# Fitting a nanobody to the strands of a head GIN domain

How should a binder cover a surface where acidic side chains lie beside exposed hydrophobic ones? The target, a head GIN domain-containing protein from Robertkochia, presents Asp122, Asp143, Asp162, Asp181 and Asp183 along its strands, with Phe55 and Val124 in the same site. Burying the nonpolar groups is generally favorable, while stripping water from unpaired charges is costly.

Target sequence: MKNFMLAGIALLSLNLGHAQWWGGEKVKGNGEMTSKTVSTEPYDKVSVAGSFQVFLTEGSEGMISIDAESNLIPHIEVEAKNGKLKIGTEDGYDLRPSSGKKITIRVPVEELSEVSLAGSGDLVSETVLKGDHVEFNLAGSGDMSIKTDAKKVAANLAGSGDINLEGAAEWLDCNIAGSGDIDAYNLKAMDVEANIAGSGDVMVTCNGQLNANIVGSGDVIYQGEPSKEKSSSLGSGDIKKRTR

Starting nanobody: QVQLVETGGGLVQTGGSLRLSCKASGRTSSIKSMGWFRQAPGKERDFVAKILVSHGITTYADSVKGRFTISRDNASNMVYLLMNNLKPEDTAVYYCAASRKLFTGPFREELYAYWGQGTQVTVSS

Folding the sequences together gives this model.
């Protein structure tokens, strides 16, 4: 009995104190917009963490453009290493743009294998993203809107944000953990796998085999003419054909 | 909750111009896109234009391309539709709408969760 009481109290006190005390320093934008260009090594993977407005653009890799309030820019980190471009906020800071202002980052891309977004920012492709296998990962409450043409496309969503896909794929793999949606109606796919854990929806076009699995209340809604449908649902979610 | 209020409708001659305004109030931070729809008598509601809130990307229906311009003032939560070279077939009730979805694909009315009351635009011959 003696050892449990002493250890339990000490651990709880330390954890609560550290977690609450080490929040990031808030930096309010100063209202004065400026631009910065960062040169990087080439990359086939893009990872963004933060509340940024990101454009994936046509162009030569390695010239990253940042438009932001001048006092926020020093806290924005951009680095490419081992083929992975990482964009984020300096540890310990919480950037707060002025009302009506945004942190905008333009990332030229060639061929990609991975795009990852964490947090509450938004990412849009201005060009068709190409590759053999391209993976789109979203964690948090932000959004992605992607044009892509690849053999295999994977969309992985953890949280409440949304992923929108358009273009073409031979294989589409959609995975949701949470309440956000994957909308791929405008992505022409042959084979589709859709897996939902939670209340988010997957919307797809499928003209080959459809494999759909749901745990929870989210729906898989499909259009097209699938040659084979395999489905399971545990909970109140449905796998159903889109109606007009 | 988000409330949308349109202003700027009215009667105008063929070839004339109008500017519609839409003010968004309430929990506007969740809005990812705003747009304009229109409904002529006896017809279904049609898409006119949209703008992505954060990215500023605009999309127009083919019937208004080159004549209409959508714009947004983030600081005031205002969205505008400048309508030039108006034609009788532009006569409709114009609705402001807002979506919580970031969406660049073809339009689907069901993605818009919030709607204004509409403002009448009448283009006389």
């Amino acid at each position: 009995m003696k050892n449990f009481m002493l250890a339990g109290i000490a651990l709880l006190s330390l954890n609560l104190g550290h977690a609450q005390w080490w929040g990031g320093e808030k930096v309010k934008g100063n209202g004065e917009m400026t631009s910065k260009t960062v040169s990087t090594e080439p990359y086939d993977k893009v990872s963004v963490a933060g509340s940024f407005q990101v454009f994936l653009t046509e162009g030569s890799e390695g010239m990253i453009s940042i438009d932001a309030e001048s006092n926020l820019i020093p806290h924005i980190e951009v680095e490419a290493k081992n083929g992975k471009l990482k964009i984020g906020t300096e540890d310990g800071y919480d950037l707060r743009p002025s009302s009506g202002k945004k942190i905008t980052i333009r990332v030229p891309v060639e061929e990609l294998s991975e795009v990852s977004l964490a947090g509450s920012g938004d990412l849009v492709s201005e060009t068709v993203l190409k590759g053999d296998h391209v993976e789109f990962n979203l964690a948090g409450s932000g959004d992605m809107s992607i044009k892509t043409d690849a053999k295999k496309v994977a969309a992985n969503l953890a949280g409440s944000g949304d992923i929108n896909l358009e273009g073409a794929a031979e294989w589409l793999d959609c995975n949701i953990a949470g309440s956000g949606d994957i909308d791929a109606y405008n992505l022409k796919a042959m084979d589709v796998e859709a897996n939902i854990a939670g209340s988010g929806d997957v919307m797809v076009t499928c003209n080959g085999q459809l494999n759909a699995n749901i745990v929870g209340s989210g729906d898989v809604i499909y259009q097209g003419e699938p040659s084979k449908e395999k489905s399971s649902s545990l909970g109140s979610g449905d796998i159903k054909k889109r109606t007009r | 909750q988000v409330q949308l209020v349109e202003t700027g409708g009215g009667l105008v001659q063929t070839g004339g111009s109008l500017r519609l305004s839409c003010k968004a109030s309430g929990r506007t931070s969740s809005i990812k896109s705003m747009g304009w729809f229109r409904q002529a008598p006896g017809k279904e509601r049609d898409f006119v234009a949209k703008i992505l809130v954060s990215h500023g990307i605009t999309t127009y229906a083919d019937s208004v391309k080159g004549r209409f311009t959508i714009s947004r003032d983030n600081a005031s939560n205002m969205v505008y539709l400048l309508m030039n070279n108006l034609k009788p077939e532009d006569t409709a009730v114009y609705y402001c709408a807002a979506s919580r979805k970031l969406f660049t694909g073809p339009f689907r009315e069901e993605l818009y969760a919030y709607w204004g009351q509409g403002t009448q635009v009448t283009v006389s011959s």

All structures and binding outcomes here come from a prediction model, and none has been measured in an assay. Each trial makes one or more swaps in the baseline, the best nanobody so far.

## CDR2 beside target Val124

Trial 1 puts histidine in place of Leu52, which grazes target Val124. For this swap, the model expects binding to fall. The variant has no reliable pose, though a polar ring may be a poor neighbor for valine. Leu52 stays.

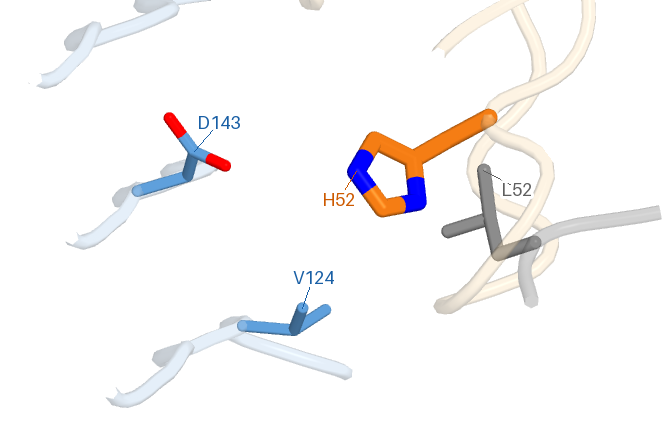
Histidine (orange) in place of Leu52 (gray), with target Val124 and Asp143 (blue). In every panel, a dashed line is a polar contact in that particular model; a bond that most other predictions lack is treated as absent in the text.

Trial 2 puts arginine in place of Ile57, which rests against target Phe55. Taken alone, this variant is predicted to bind less tightly than the baseline. The model cannot place it confidently; plausibly, a charge suits this nonpolar contact poorly. Ile57 stays.

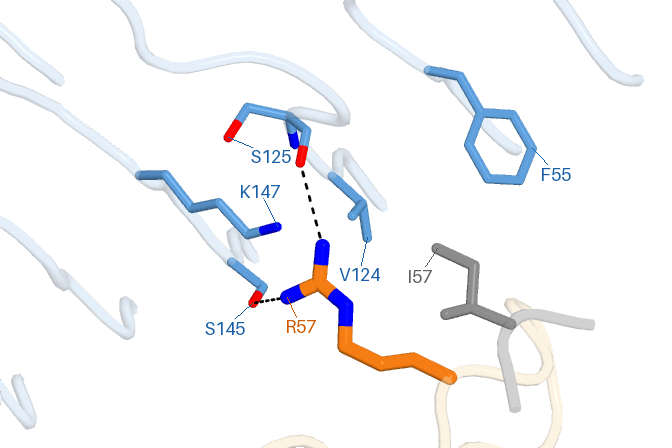
Arginine in place of Ile57, with target Phe55, Val124 and Lys147.

## CDR3 and CDR2 across the strands

Trial 3 puts phenylalanine in place of Leu102, a CDR3 residue lying on target Asp122, Val124, Asp143 and Ser145. In a word, the prediction is better. The ring keeps those partners and adds target Met144, while binder His55 picks up target Gln53. Broader coverage of the strands may explain the gain, and Phe102 joins the baseline.

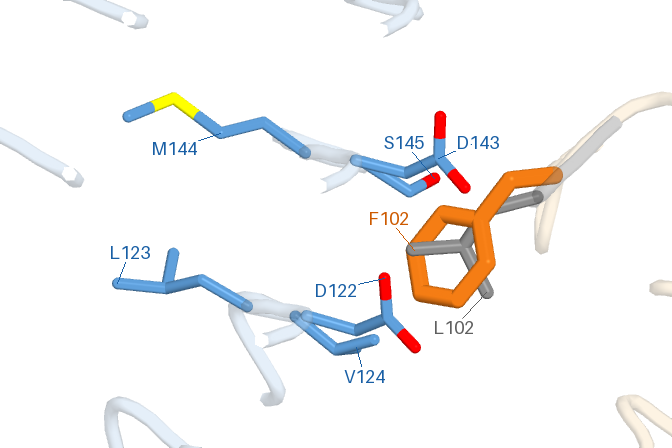
Phenylalanine in place of Leu102, with target Val124, Asp143, Met144 and Ser145.

Trial 4 puts lysine in place of Phe102 and tyrosine in place of both Gly105 and Arg108. Phe102 covers the patch just described, and Gly105 skims target Glu166. Arg108 forms a salt bridge with target Asp183 and leans on target Tyr185. With these swaps, the modelled complex seems far more loosely bound. No dependable pose emerges. Lost packing, crowding or the missing salt bridge could each contribute, and all three swaps are dropped.

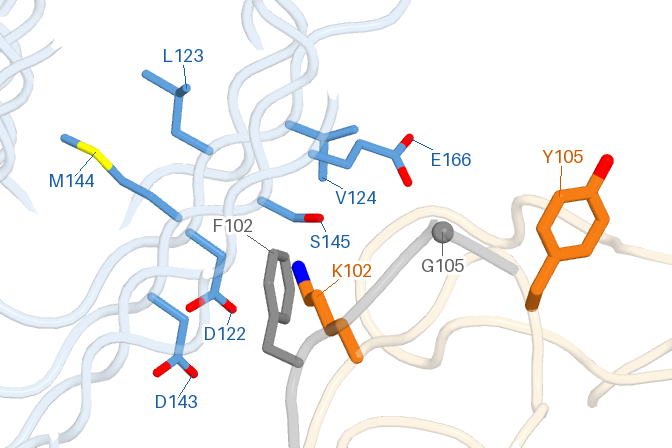
Lysine in place of Phe102 and tyrosine in place of Gly105, overlaid on the baseline pose, with target Asp122, Asp143 and Glu166.

Trial 5 puts phenylalanine in place of His55, glutamine in place of Phe103 and arginine in place of Thr104. His55, in CDR2, touches target Gln53, Phe55, Asp122 and Val124 and hydrogen-bonds to the target's Val54 backbone. Phe103 rests on target Asn164, and Thr104 hydrogen-bonds to target Ser145. Predicted affinity goes up.

Binder Phe55 gives up the hydrogen bond but adds target Leu123, and Gln103 stays on target Asn164. Arg104 bonds to target Ser145 and the target's Ser125 backbone, despite the like charge of target Lys147 nearby. Binder Ile57 loses contact with target Phe55. Nonpolar burial and arginine's reach may both help, but no single swap can be credited. All three carry forward.

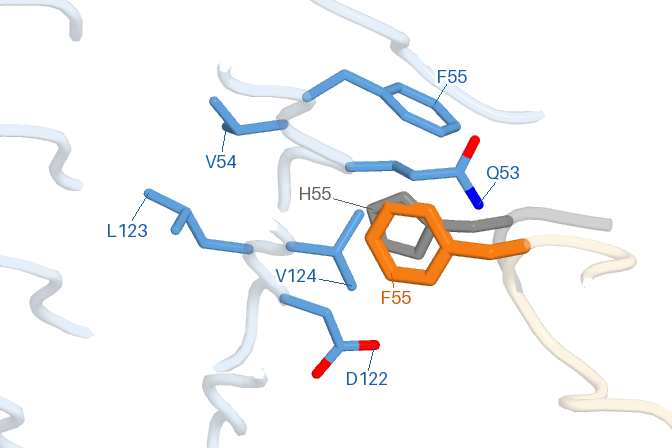
Phenylalanine in place of His55, with target Gln53, Phe55, Leu123 and Val124.

## CDR3 from the target's loops to Ser145

Trial 6 puts threonine in place of Gln103 and glutamine in place of both Pro106 and Glu110. Gln103 touches target Asn164, Pro106 touches target Asn186, and Glu110 pairs with target Arg242. For this set, the model expects binding to fall sharply. It finds no trustworthy pose. Losing the charge pair or proline's stiffness could be responsible, and the baseline stands.

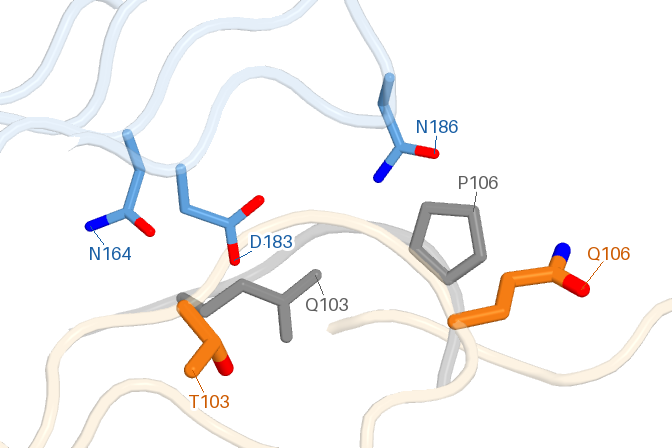
Glutamine in place of Pro106 and threonine in place of Gln103, with target Asn164, Asp183 and Asn186.

Trial 7 puts asparagine in place of Phe102, leucine in place of Arg108 and tryptophan in place of Glu110. Phe102 now lies on target Val124, Asp143, Met144 and Ser145, while the other two pair with target Asp183 and Arg242, respectively. This variant is predicted to bind far less tightly than the baseline. Its placement is uncertain, but removing the ring and the salt bridges together probably costs too much. None of the swaps is kept.

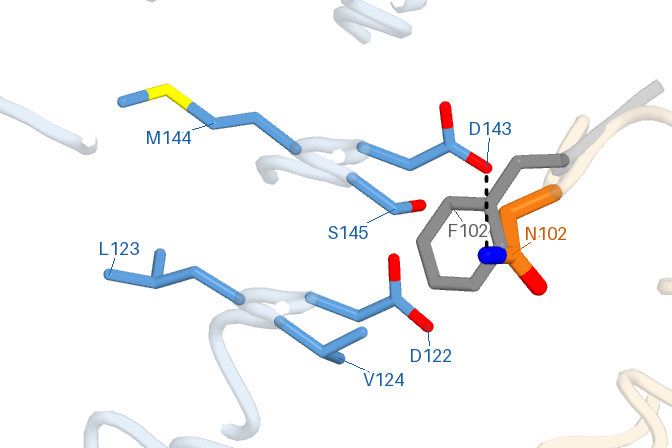
Asparagine in place of Phe102, with target Val124, Asp143, Met144 and Ser145.

Trial 8 puts methionine in place of Phe102, on that same patch. The predicted outcome, in a word, is better. Met102 lies against target Asp122, Asp143 and Ser145, and its backbone hydrogen-bonds to that serine. Binder Lys32 regains a salt bridge with target Asp122. A flexible nonpolar chain may let the loop settle better than either branched leucine or a rigid ring. Met102 enters the baseline.

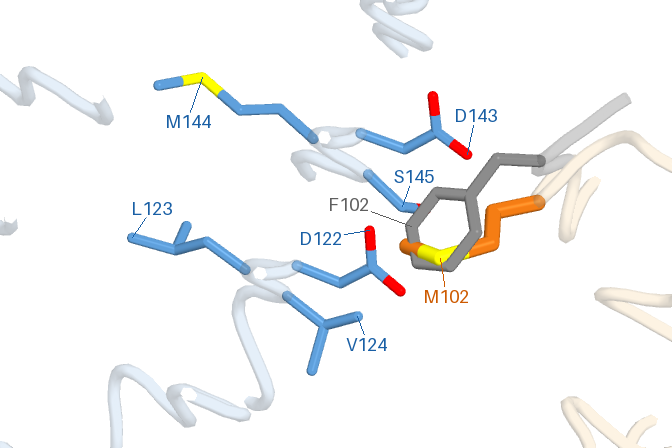
Methionine in place of Phe102, with target Asp122, Asp143 and Ser145.

## The patch around target Phe55

Trial 9 puts isoleucine in place of binder Phe55, which spans target Gln53, Phe55, Asp122, Leu123 and Val124. With this swap, the modelled complex seems much more loosely bound. Isoleucine reaches only target Asp122 and Val124, and the salt bridges from binder Lys32 to target Asp122 and binder Lys101 to target Asp162 disappear. The shorter, branched chain apparently cannot span the patch, so phenylalanine stays.

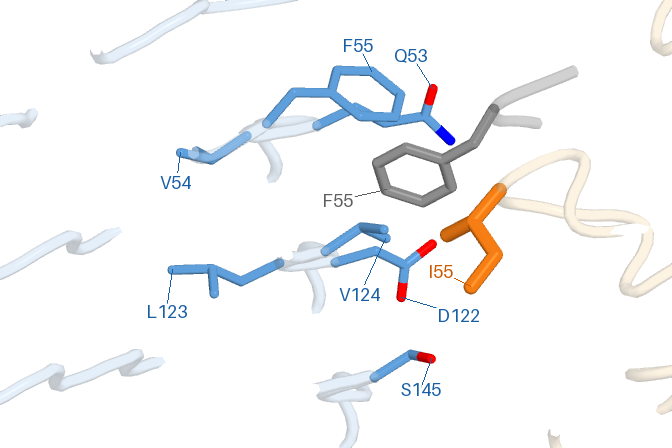
Isoleucine in place of binder Phe55, with target Gln53, Phe55, Asp122 and Val124.

Trial 10 puts tryptophan in place of binder Phe55, over the same target residues. Predicted affinity goes down steeply. Tryptophan keeps every partner and adds target Val54, so the contacts do not explain the loss. The larger ring may fit with some strain, and it is not kept.

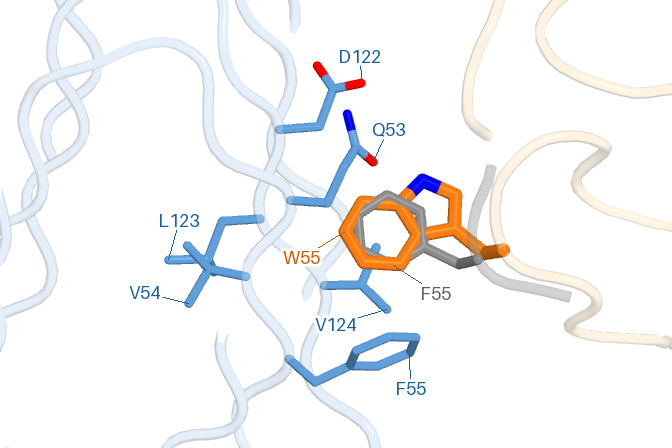
Tryptophan in place of binder Phe55, with target Val54, Phe55, Leu123 and Val124.

Trial 11 puts isoleucine in place of binder Phe55, proline in place of Ile57 and glycine in place of Arg104. Beside the ring's patch, Ile57 now touches target Val124. Arg104 bonds to target Ser125 and Ser145 and lies along target Lys147. For these swaps, the model expects binding to fall a long way. No convincing pose results. Isoleucine is already costly alone, so the share of the other swaps is unknown. The baseline is unchanged.

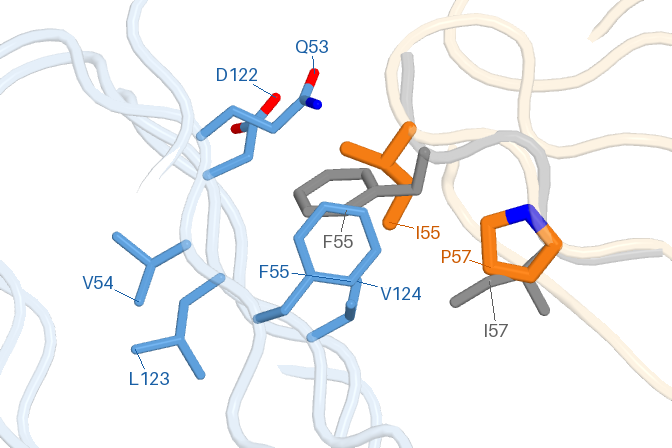
Isoleucine in place of binder Phe55 and proline in place of Ile57, overlaid on the baseline pose, with target Gln53, Phe55 and Val124.

## Target Asp183 and Tyr185

Trial 12 puts lysine in place of Arg108, which pairs with target Asp183 and rests on target Tyr185, near the like charge of target Arg242. Taken alone, this variant is expected to bind much less tightly. Lysine keeps the same neighbors, so local contacts offer no explanation, although binder Met102 and Arg104 lose hydrogen bonds to target Ser145. Arginine's flat guanidinium group may help position the whole loop. Arg108 stays.

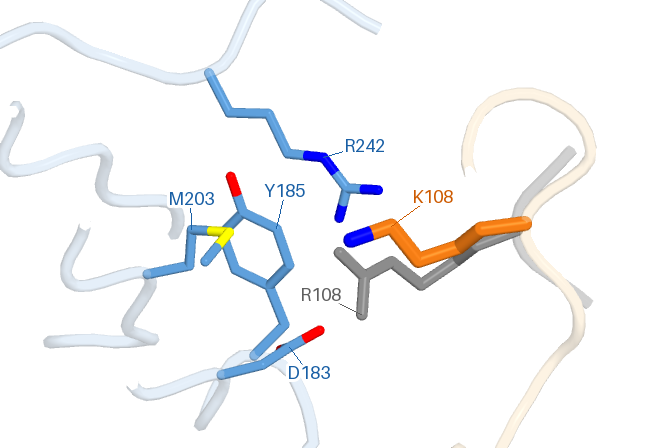
Lysine in place of Arg108, with target Asp183, Tyr185 and Arg242.

Trial 13 puts valine in place of Arg108, the partner of target Asp183 and Tyr185. In short, the prediction is far worse. Valine loses both and only brushes target Arg242. Relief from charge repulsion apparently cannot repay those losses, and the swap is dropped.

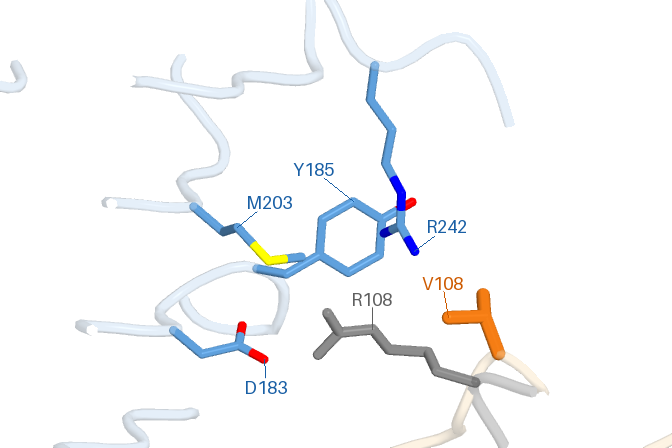
Valine in place of Arg108, with target Asp183, Tyr185 and Arg242.

## The strands at target Leu123 and Asn164

Trial 14 puts methionine in place of binder Phe55, whose ring covers target Gln53, Phe55 and Asp122 through Val124. With this swap, the modelled complex seems more loosely bound. Methionine keeps most of the patch but misses target Leu123, and binder Met102 loses its backbone bond to target Ser145. Despite new hydrogen bonds elsewhere, the slim chain seems only a partial substitute for the ring, which stays.

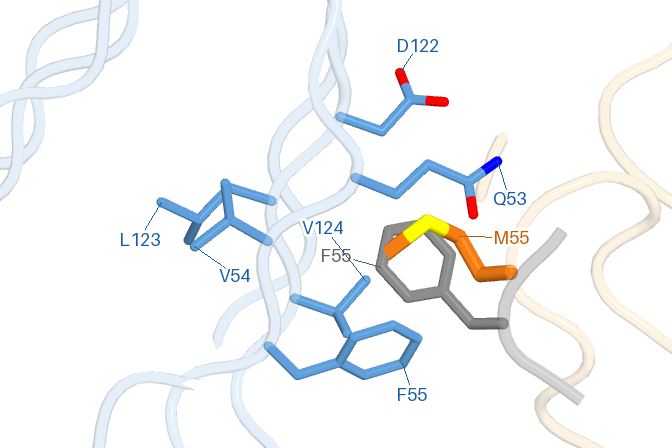
Methionine in place of binder Phe55, with target Gln53, Phe55, Leu123 and Val124.

Trial 15 puts glutamate in place of Gln103, which lightly contacts target Asn164 and Asn186. Predicted affinity stays about the same. Glutamate settles against target Asn164 and hydrogen-bonds to target Asn186, a gain perhaps offset by bringing negative charge to an acidic surface. Gln103 remains.

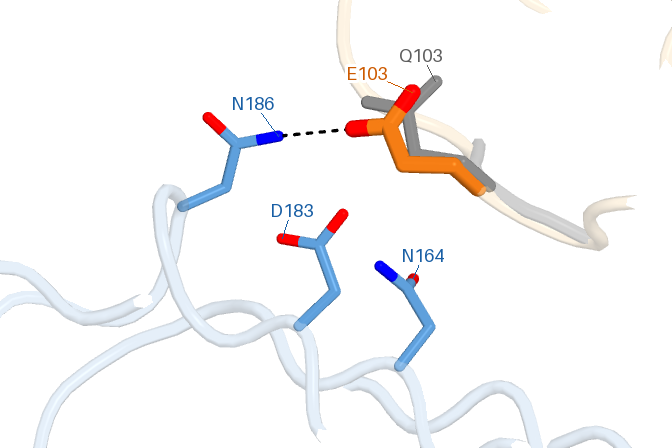
Glutamate in place of Gln103, with target Asn164, Asp183 and Asn186.

## The whole interface

The best design comes from trial 8 and differs from the start by binder Phe55, Met102, Gln103 and Arg104. It is predicted to bind far better than the starting nanobody, with moderate confidence in the modelled interface.

Final nanobody: QVQLVETGGGLVQTGGSLRLSCKASGRTSSIKSMGWFRQAPGKERDFVAKILVSFGITTYADSVKGRFTISRDNASNMVYLLMNNLKPEDTAVYYCAASRKMQRGPFREELYAYWGQGTQVTVSS

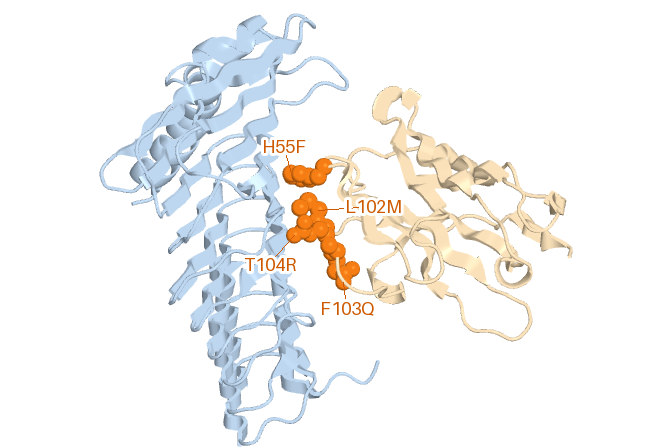
The final complex, with the target pale blue, the binder pale orange and the side chains that differ from the start as orange spheres.

The predictions favor well-fitted nonpolar side chains flanked by complementary charges. Binder position 55 does best with phenylalanine across the patch around target Phe55 and Val124. Position 102 favors methionine, then phenylalanine, then leucine. Position 108 favors arginine against target Asp183 and Tyr185, where even lysine is a poor substitute.

The modelled interface also pairs binder Lys32 with target Asp122 and Asp143, binder Lys101 with target Asp162 and Asp181, and binder Glu110 with target Arg242, while binder Arg104 hydrogen-bonds across the strands. None of these positions is tested alone. Binder position 103 accepts glutamine or glutamate.

The predictions argue against histidine at binder position 52, arginine at 57, and either a bulkier ring or an aliphatic chain at 55. On this surface, extra contacts do not by themselves mean tighter predicted binding.